Side-chain swaps in a nanobody against a TfoX N-terminal domain protein

A phenylalanine on a β-strand, in a site shared with aliphatic side chains and acidic residues, offered an aromatic surface on the target, a bacterial TfoX N-terminal domain-containing protein. All structures and binding outcomes described here were predicted by a model, and none was measured in an assay.

Target sequence: MEGQTDVEEKKMFGGLCFMVNGKMCVCVRTDEIMCRLDPETFESILSKKKARPMIHNGHLMKGFVFVNEEDIKTKKEMEYWIQLSLEYNKKAPSTKKKAKKTSQKKPGKK

Starting nanobody (VHH) sequence: QVQLQESGGGLVQAGGSLRLSCAASGNIFVILYMGWYRQAPGKERELVAGIYGRDPPKYADSVKGRFTISRDNAKNTVYLQMNSLKPEDTAVYYCAVKVLGRGLLRGLRDYWGQGTQVTVSS

Modelled complex:
């Protein structure tokens, strides 16, 4: 029970992923981080920073980037990536399971 | 490999003020979370105030308007300014810190302070 922020930690992708308000925000791995950024603007960030887009089966996964630890030299650089991810997280649509289940939130369960 | 140094507790009369400090040192790349919890005798430990990243601070309802949490990122230090203290604020106060160290996943850990006593007499 860490605090009042809706932050959950889940072990995924060979690392520890921080879910903020039910949405993946940042995943910390052994030698890199994975950040979920704004899919409309992330390419401009990739043009300025040493980071890689996520490519899955030849398809660009918009918004997802990997950053190697060796390319994050300072505290400010790490904070930059974390802050970008948090800013998008506030705007991100809730992408909770489209497989609609009985995930009622509160007592008004119907 | 992170050490927490807490200070600032003590005895104070109701209506008074105290300022708690908690400084983190060691293998720190960034501090993801800093906060204060308290535990009075016979009660469960409860959140007092906390800060994730650059989010606005969160406070327990019982301390809003009287307590202020702040961070000094250059010193890896969190403070709790406690004003208008009441006898019911009497408790052991604990610093809690989630640290990302060099080595990323291997350096990601939670740390708790030893606790500092705050006693508010009427």
């Amino acid at each position: 029970m860490e605090g009042q922020t809706d932050v959950e930690e889940k072990k995924m992708f060979g690392g520890l992923c921080f879910m903020v308000n039910g949405k993946m925000c940042v995943c910390v791995r052994t030698d890199e981080i994975m950040c979920r950024l704004d899919p409309e603007t992330f390419e401009s960030i990739l043009s300025k920073k040493k980071a890689r887009p996520m490519i899955h089966n030849g398809h660009l996964m918009k918004g997802f980037v990997f950053v190697n630890e060796e390319d994050i030299k300072t505290k400010k650089e790490m904070e930059y990536w974390i802050q970008l991810s948090l800013e998008y997280n506030k705007k991100a649509p809730s992408t909770k399971k489209k497989a609609k289940k009985t995930s009622q939130k509160k007592p008004g369960k119907k | 490999q992170v050490q927490l140094q807490e200070s600032g507790g003590g005895l104070v009369q109701a209506g008074g003020s105290l300022r708690l400090s908690c400084a983190a040192s060691g293998n720190i790349f960034v501090i993801l979370y800093m906060g204060w919890y308290r535990q009075a005798p016979g009660k469960e430990r409860e959140l007092v105030a906390g800060i994730y990243g650059r989010d606005p601070p969160k406070y327990a309802d019982s301390v809003k308007g009287r307590f202020t949490i702040s961070r000094d990122n250059a010193k890896n230090t969190v403070y709790l300014q406690m004003n208008s203290l009441k006898p019911e604020d009497t408790a052991v106060y604990y610093c809690a810190v989630k640290v990302l160290g060099r080595g990323l996943l291997r350096g990601l850990r939670d740390y708790w302070g030893q606790g500092t006593q705050v006693t508010v007499s009427s």

Residues were numbered sequentially along each chain, not by an antibody scheme. At the start, that phenylalanine, target F18, lay against binder L32, K98 and L108, while binder F29, V30 and L100 met target M78 on a helix. Each trial was made from and compared with the best design so far, called the reference.

In trial 1, G53I in CDR2 made predicted binding stronger. The glycine had no steady contact, whereas isoleucine rested on target L86, probably adding hydrophobic burial along the helix. Binder R54 also gained a hydrogen bond to target Q83. The swap was kept.

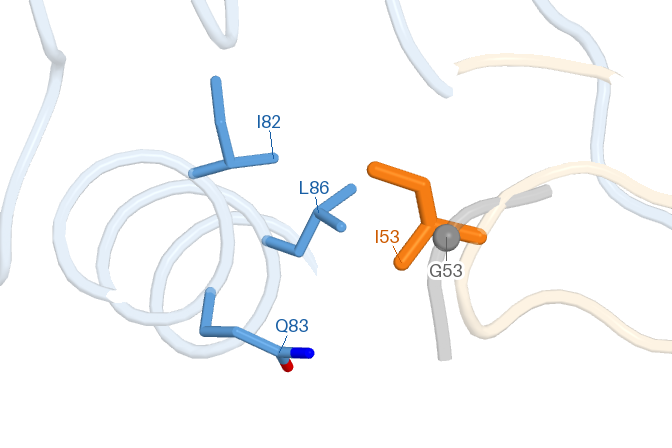
G53I is shown with the old residue in gray, the new one in orange and target I82, Q83 and L86 in blue. The close-ups each come from a single predicted structure, whose polar contacts are dashed; some don't hold up in repeat predictions, and the text doesn't count them.

Trial 2, K98S in CDR3, also strengthened predicted binding and entered the reference. Serine gave up the lysine's salt bridge to target E9 but stayed against target F18. The pose shifted, bringing binder L32 onto target I82 and binder Y52 onto F18. The smaller side chain may have allowed nonpolar packing worth more than the ion pair.

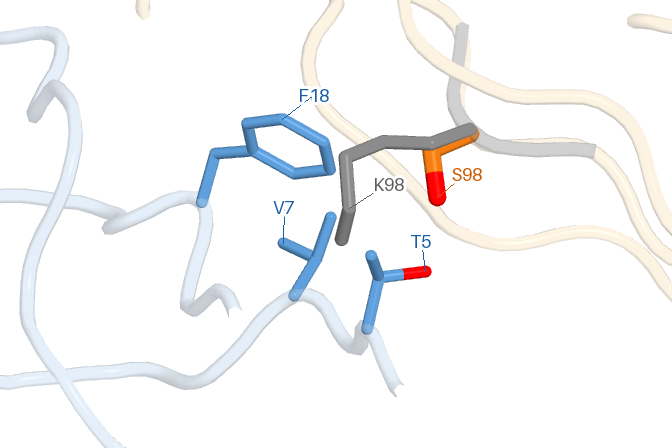
K98S is shown with target T5, V7 and F18, the old binder laid onto the new pose.

Predicted binding was weaker with R54F in CDR2, trial 3. Arginine had touched target Q83 and hydrogen-bonded to it through its backbone. Phenylalanine spread across target E79, I82, Q83 and L86, but that bond disappeared and binder L32 left I82 as the pose moved. Wider local contact apparently did not repay those losses.

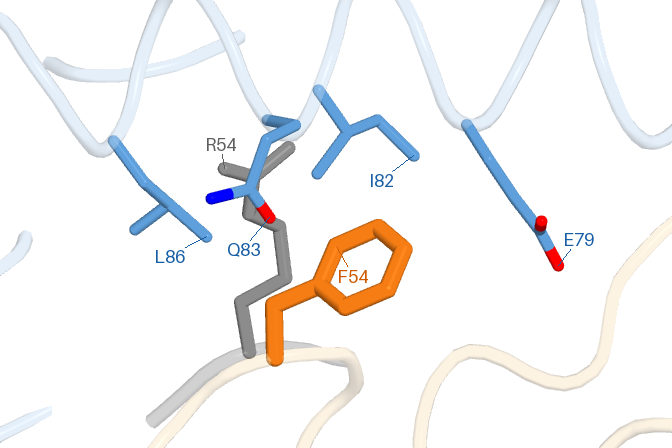
R54F is shown with target E79, I82, Q83 and L86.

In trial 4, L108Y in CDR3 gave much weaker predicted binding. Leucine had nestled among target V7, L16, C17 and V28. In a shifted pose, tyrosine met target L16 and F18 and hydrogen-bonded to E9, suggesting that its larger, polar-tipped ring could not occupy the same nonpolar patch.

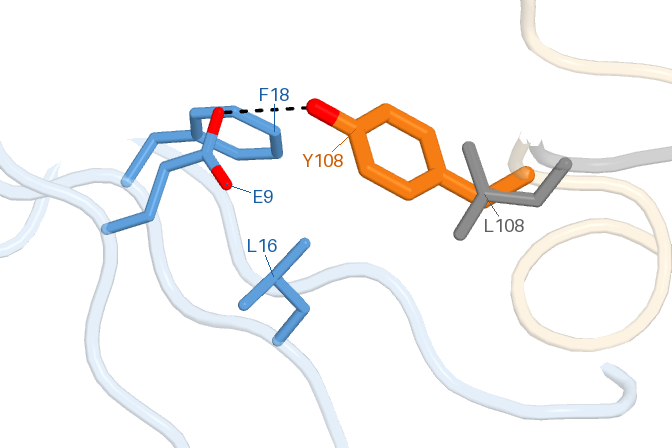
L108Y is shown with target E9, L16 and F18.

P56I in CDR2, trial 5, weakened predicted binding sharply. Proline had made no steady target contact, yet the variant could not be placed reliably. Contacts did not explain this, though proline's rigid backbone may have shaped the loop.

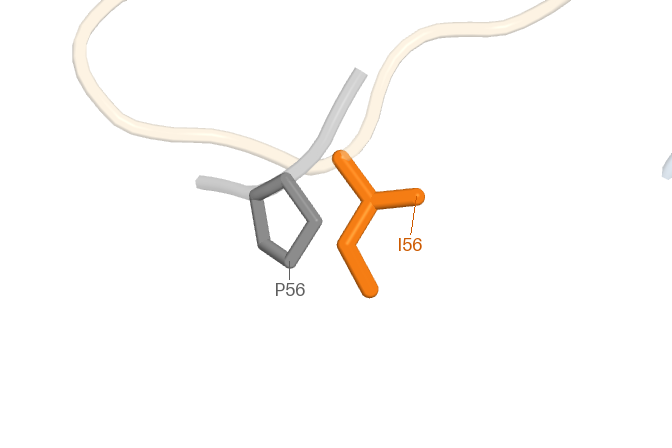
P56I is shown with no target residue close enough to draw.

Trial 6 introduced G107N in CDR3, and predicted binding was much weaker. Neither residue consistently touched the target, but the pose moved, separating binder L32 from target I82 and binder Y52 from target V20. The loop possibly needed a backbone conformation that glycine adopts more easily.

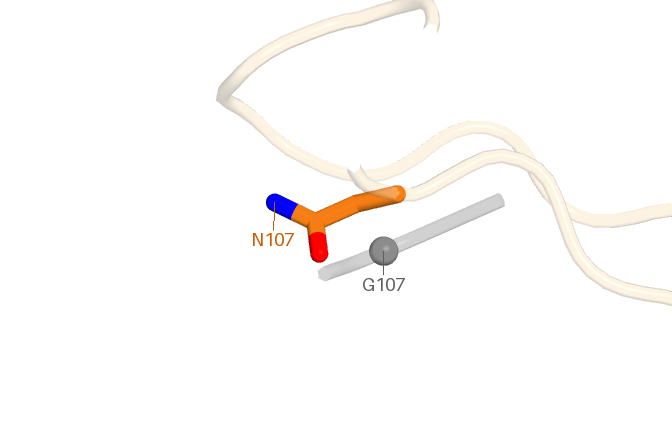
G107N is shown with the old binder laid onto the new pose.

With Y52V in CDR2, trial 7, predicted binding was weaker. Tyrosine had reached target T5, F18, V20 and L86 and hydrogen-bonded to the backbone of target G3. Valine retained only F18 and L86, presumably being too short to span the distance to the target's N-terminal loop.

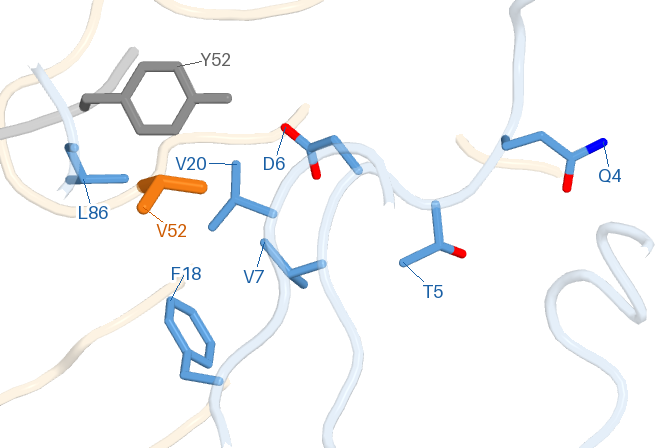
Y52V is shown with target residues including T5, F18, V20 and L86.

Trial 8, the reversion I53G, weakened predicted binding. In the reference, isoleucine now lay against target E79 and I82, whereas glycine only grazed Q83 and L86. This was consistent with the isoleucine supplying useful packing on the helix.

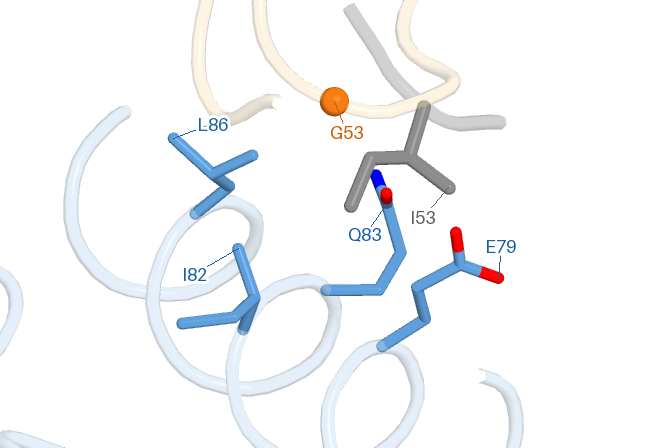
I53G is shown with target E79, I82, Q83 and L86.

Predicted binding became stronger in trial 9 with D110N in CDR3. Aspartate had touched target D6 and V7. Asparagine preserved its hydrogen bond to the V7 backbone and met target E9, bonding to it through its own backbone. Removing a negative charge beside this acidic stretch plausibly eased repulsion. The pose also shifted, placing binder Y33 on target D6 and framework Y37 on target T5. The reference now carried G53I/K98S/D110N.

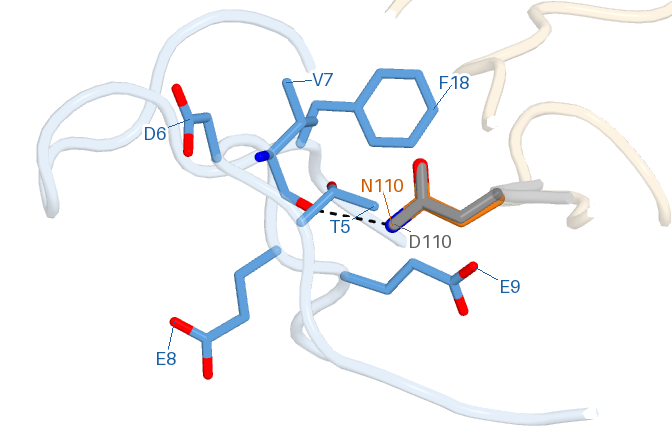
D110N is shown with target T5, D6, V7, E8, E9 and F18.

In trial 10, Y33G in CDR1 left predicted binding much weaker. The tyrosine had covered target D6 and V7, and without it the model found no dependable arrangement. The ring may have supported the target's N-terminal loop, the shape of CDR1, or both.

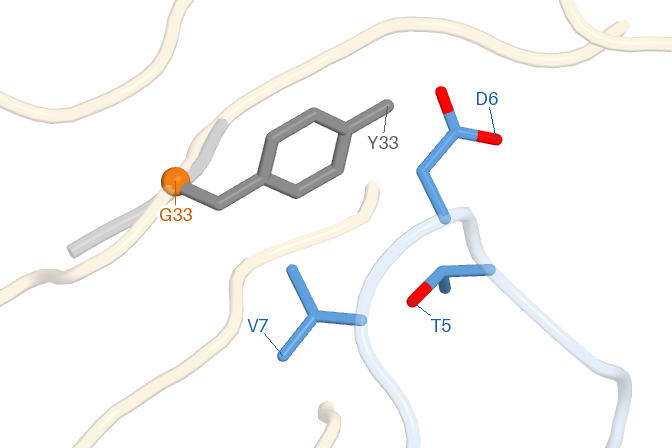
Y33G is shown on the earlier design's pose with target T5, D6 and V7.

I53N, trial 11, greatly weakened predicted binding. Asparagine left target E79, touched I82 and L86, and hydrogen-bonded to Q83, while binder Y37 lost its hold on target T5 and D6. The new polar bond seemed a poor exchange for the isoleucine's fit.

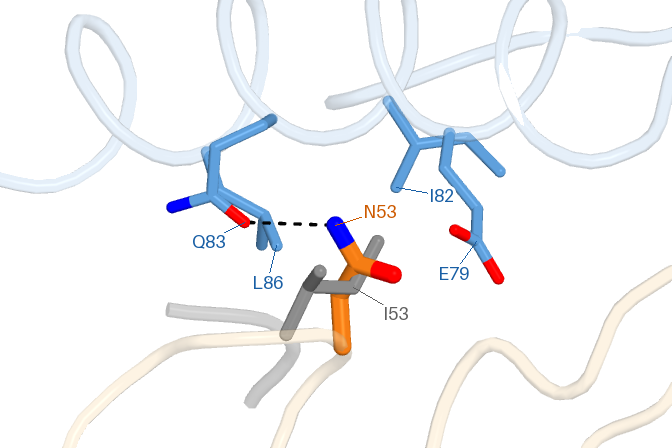
I53N is shown with target E79, I82, Q83 and L86.

Trial 12 tested I53V, and predicted binding was again much weaker. Valine kept the contacts with target E79 and I82 and added L86, so local contacts did not account for the size of the loss. Farther away, binder F29 parted from target I72 and binder Y33 from target D6.

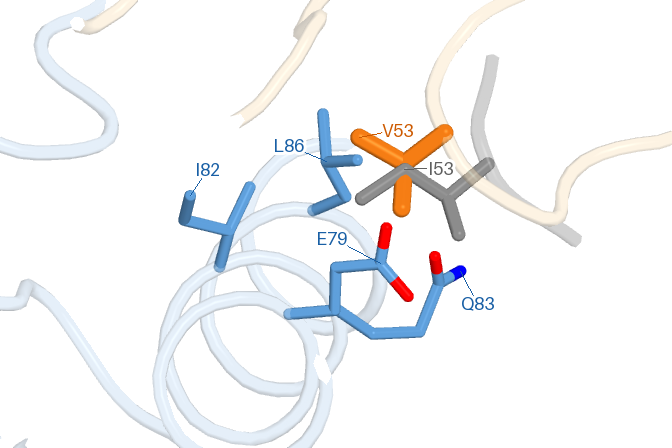
I53V is shown with target E79, I82, Q83 and L86.

Y33D in trial 13 made predicted binding far weaker. The ring that had lain on target D6 and V7 was gone, and no reliable pose emerged. Repulsion from D6 was possible, but the similar result with glycine pointed to loss of the tyrosine as the shared cause.

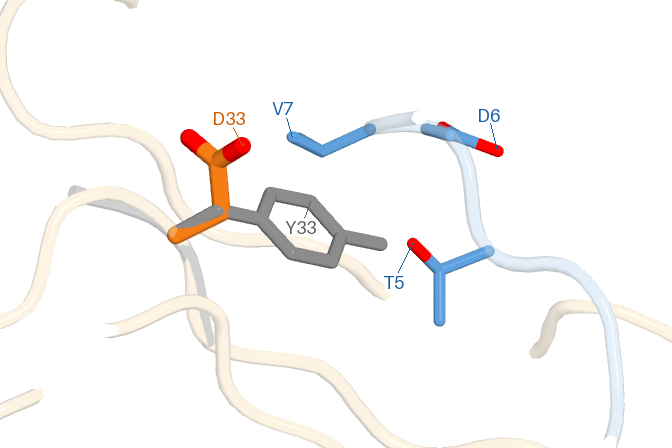
Y33D is shown on the earlier design's pose with target T5, D6 and V7.

Predicted binding was much weaker after D55E in CDR2, trial 14. Aspartate had formed a hydrogen bond with target Q83 and a salt bridge with target K90, close to the like-charged E87. The variant's placement was uncertain. Since the charge was unchanged, the extra length of glutamate may have upset this arrangement.

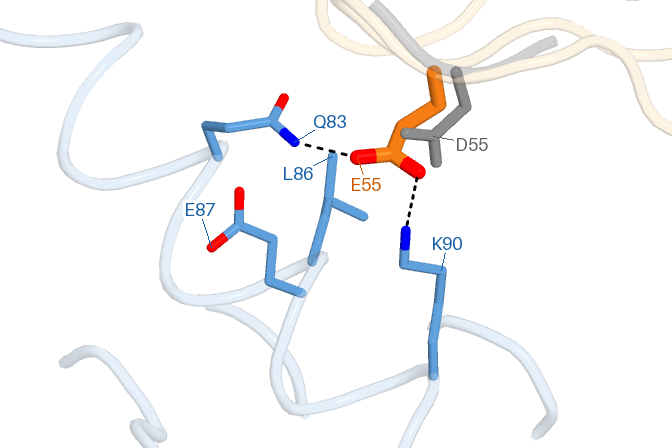
D55E is shown with target Q83, L86, E87 and K90.

Trial 15 repeated I53G on the newer reference, and predicted binding was weaker. Packing against target E79 and I82 again gave way to glancing contact with Q83 and L86. Glycine nevertheless cost less than valine or asparagine had, so side-chain size alone did not explain this position.

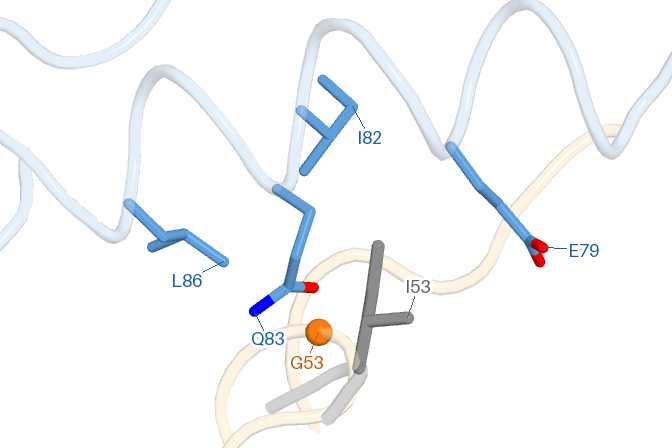
I53G is shown beside target E79, I82, Q83 and L86.

In trial 16, L104N in CDR3 left predicted binding about the same. Leucine had leaned on target D31, and asparagine hydrogen-bonded to it instead. This spot appeared to accept either kind of contact, and the swap was not carried forward.

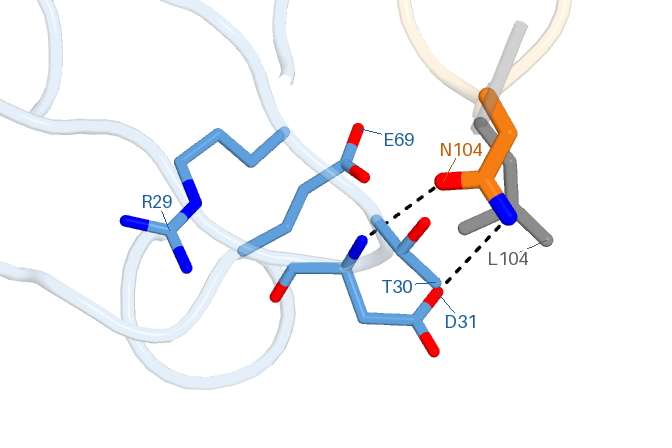
L104N is shown with target R29, T30, D31 and E69.

L32K in CDR1, trial 17, produced far weaker predicted binding. Leucine had bridged target F18 on the strand and I82 and L86 on the helix, and the lysine variant could not be docked with confidence. Burying a charge among those nonpolar side chains was probably too costly.

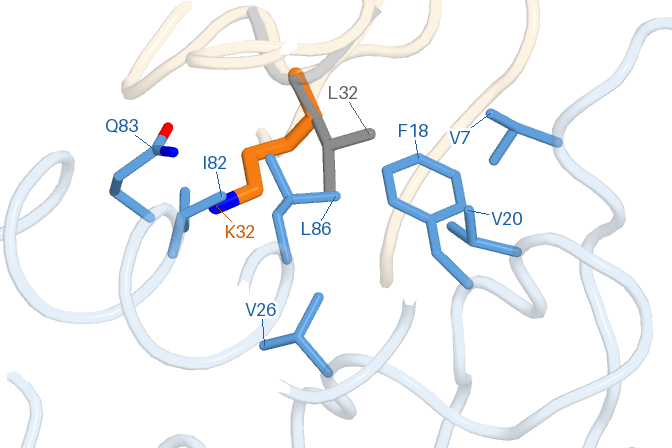
L32K is shown on the earlier design's pose with target residues including F18, I82 and L86.

With R109W in CDR3, trial 18, predicted binding was much weaker. Arginine had only brushed target E9 and F18, and tryptophan brushed E9, so direct contacts explained little. Binder S98 lost target V7 and binder L100 lost F18, suggesting a disturbed loop. Losing a positive charge near the acidic stretch may also have mattered.

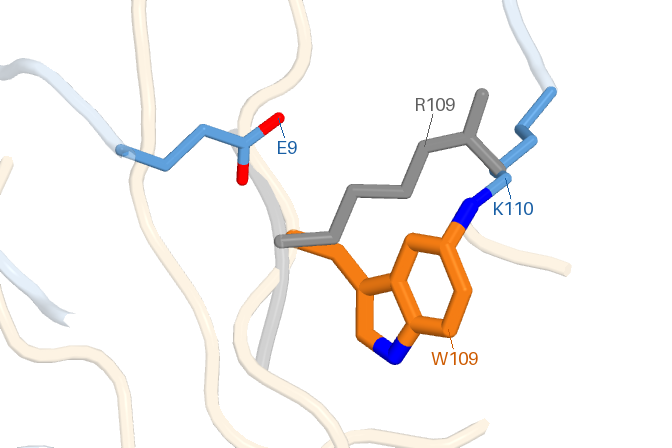
R109W is shown with target E9 and K110.

Trial 19, L108V, weakened predicted binding greatly. Leucine had fitted against target L16, C17, F18, C27 and V28, while valine reached only F18. Together with the tyrosine result, this suggested that the strand surface required leucine's length and shape as well as its hydrophobicity.

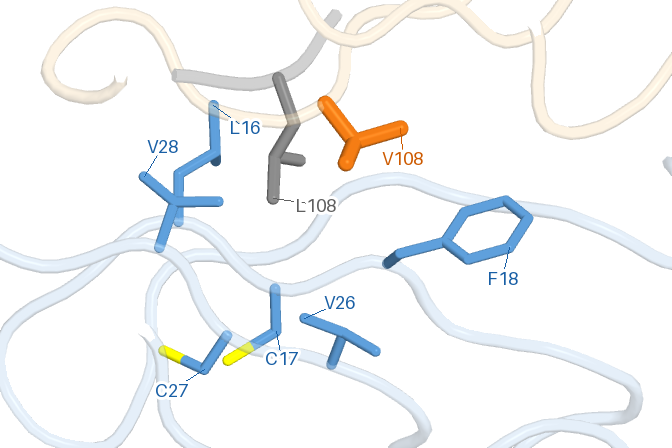
L108V is shown with target L16, C17, F18, V26, C27 and V28.

The best design overall was G53I/K98S/D110N, reached in trial 9. Its predicted binding was much stronger than that of the starting nanobody, and its interface was modelled with confidence.

Final sequence: QVQLQESGGGLVQAGGSLRLSCAASGNIFVILYMGWYRQAPGKERELVAGIYIRDPPKYADSVKGRFTISRDNAKNTVYLQMNSLKPEDTAVYYCAVSVLGRGLLRGLRNYWGQGTQVTVSS

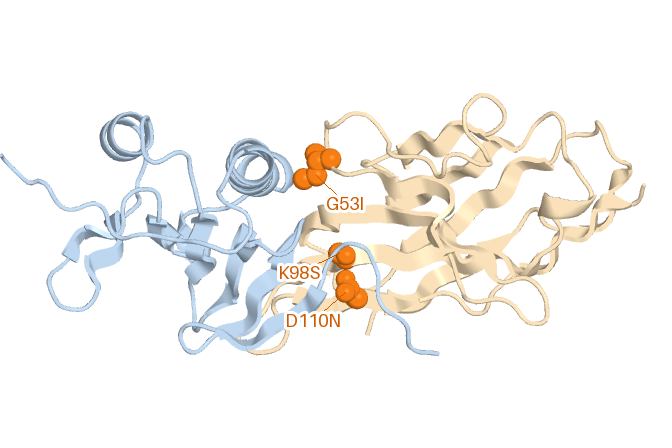
The whole final complex is shown with the target in pale blue, the binder in pale orange and the side chains that differ from the start as orange spheres.

Overall, the predictions favored a closely fitted nonpolar center around target F18 and the neighboring helix: binder L108 on the strands, L32 between strand and helix, and I53 against target E79 and I82. Around it they favored tyrosines at binder positions 33 and 52, a small serine at 98, a neutral asparagine at 110 beside the target's acidic stretch, and binder R54 and a short, acidic D55 at target Q83, with D55 also reaching target K90. Binder position 104 tolerated a polar replacement. The predictions disfavored a buried charge at binder position 32, a shorter or bulkier residue at 108, and even a similar substitute at 53. They also argued for retaining binder P56, G107 and R109, which appeared to matter despite little or no direct contact with the target.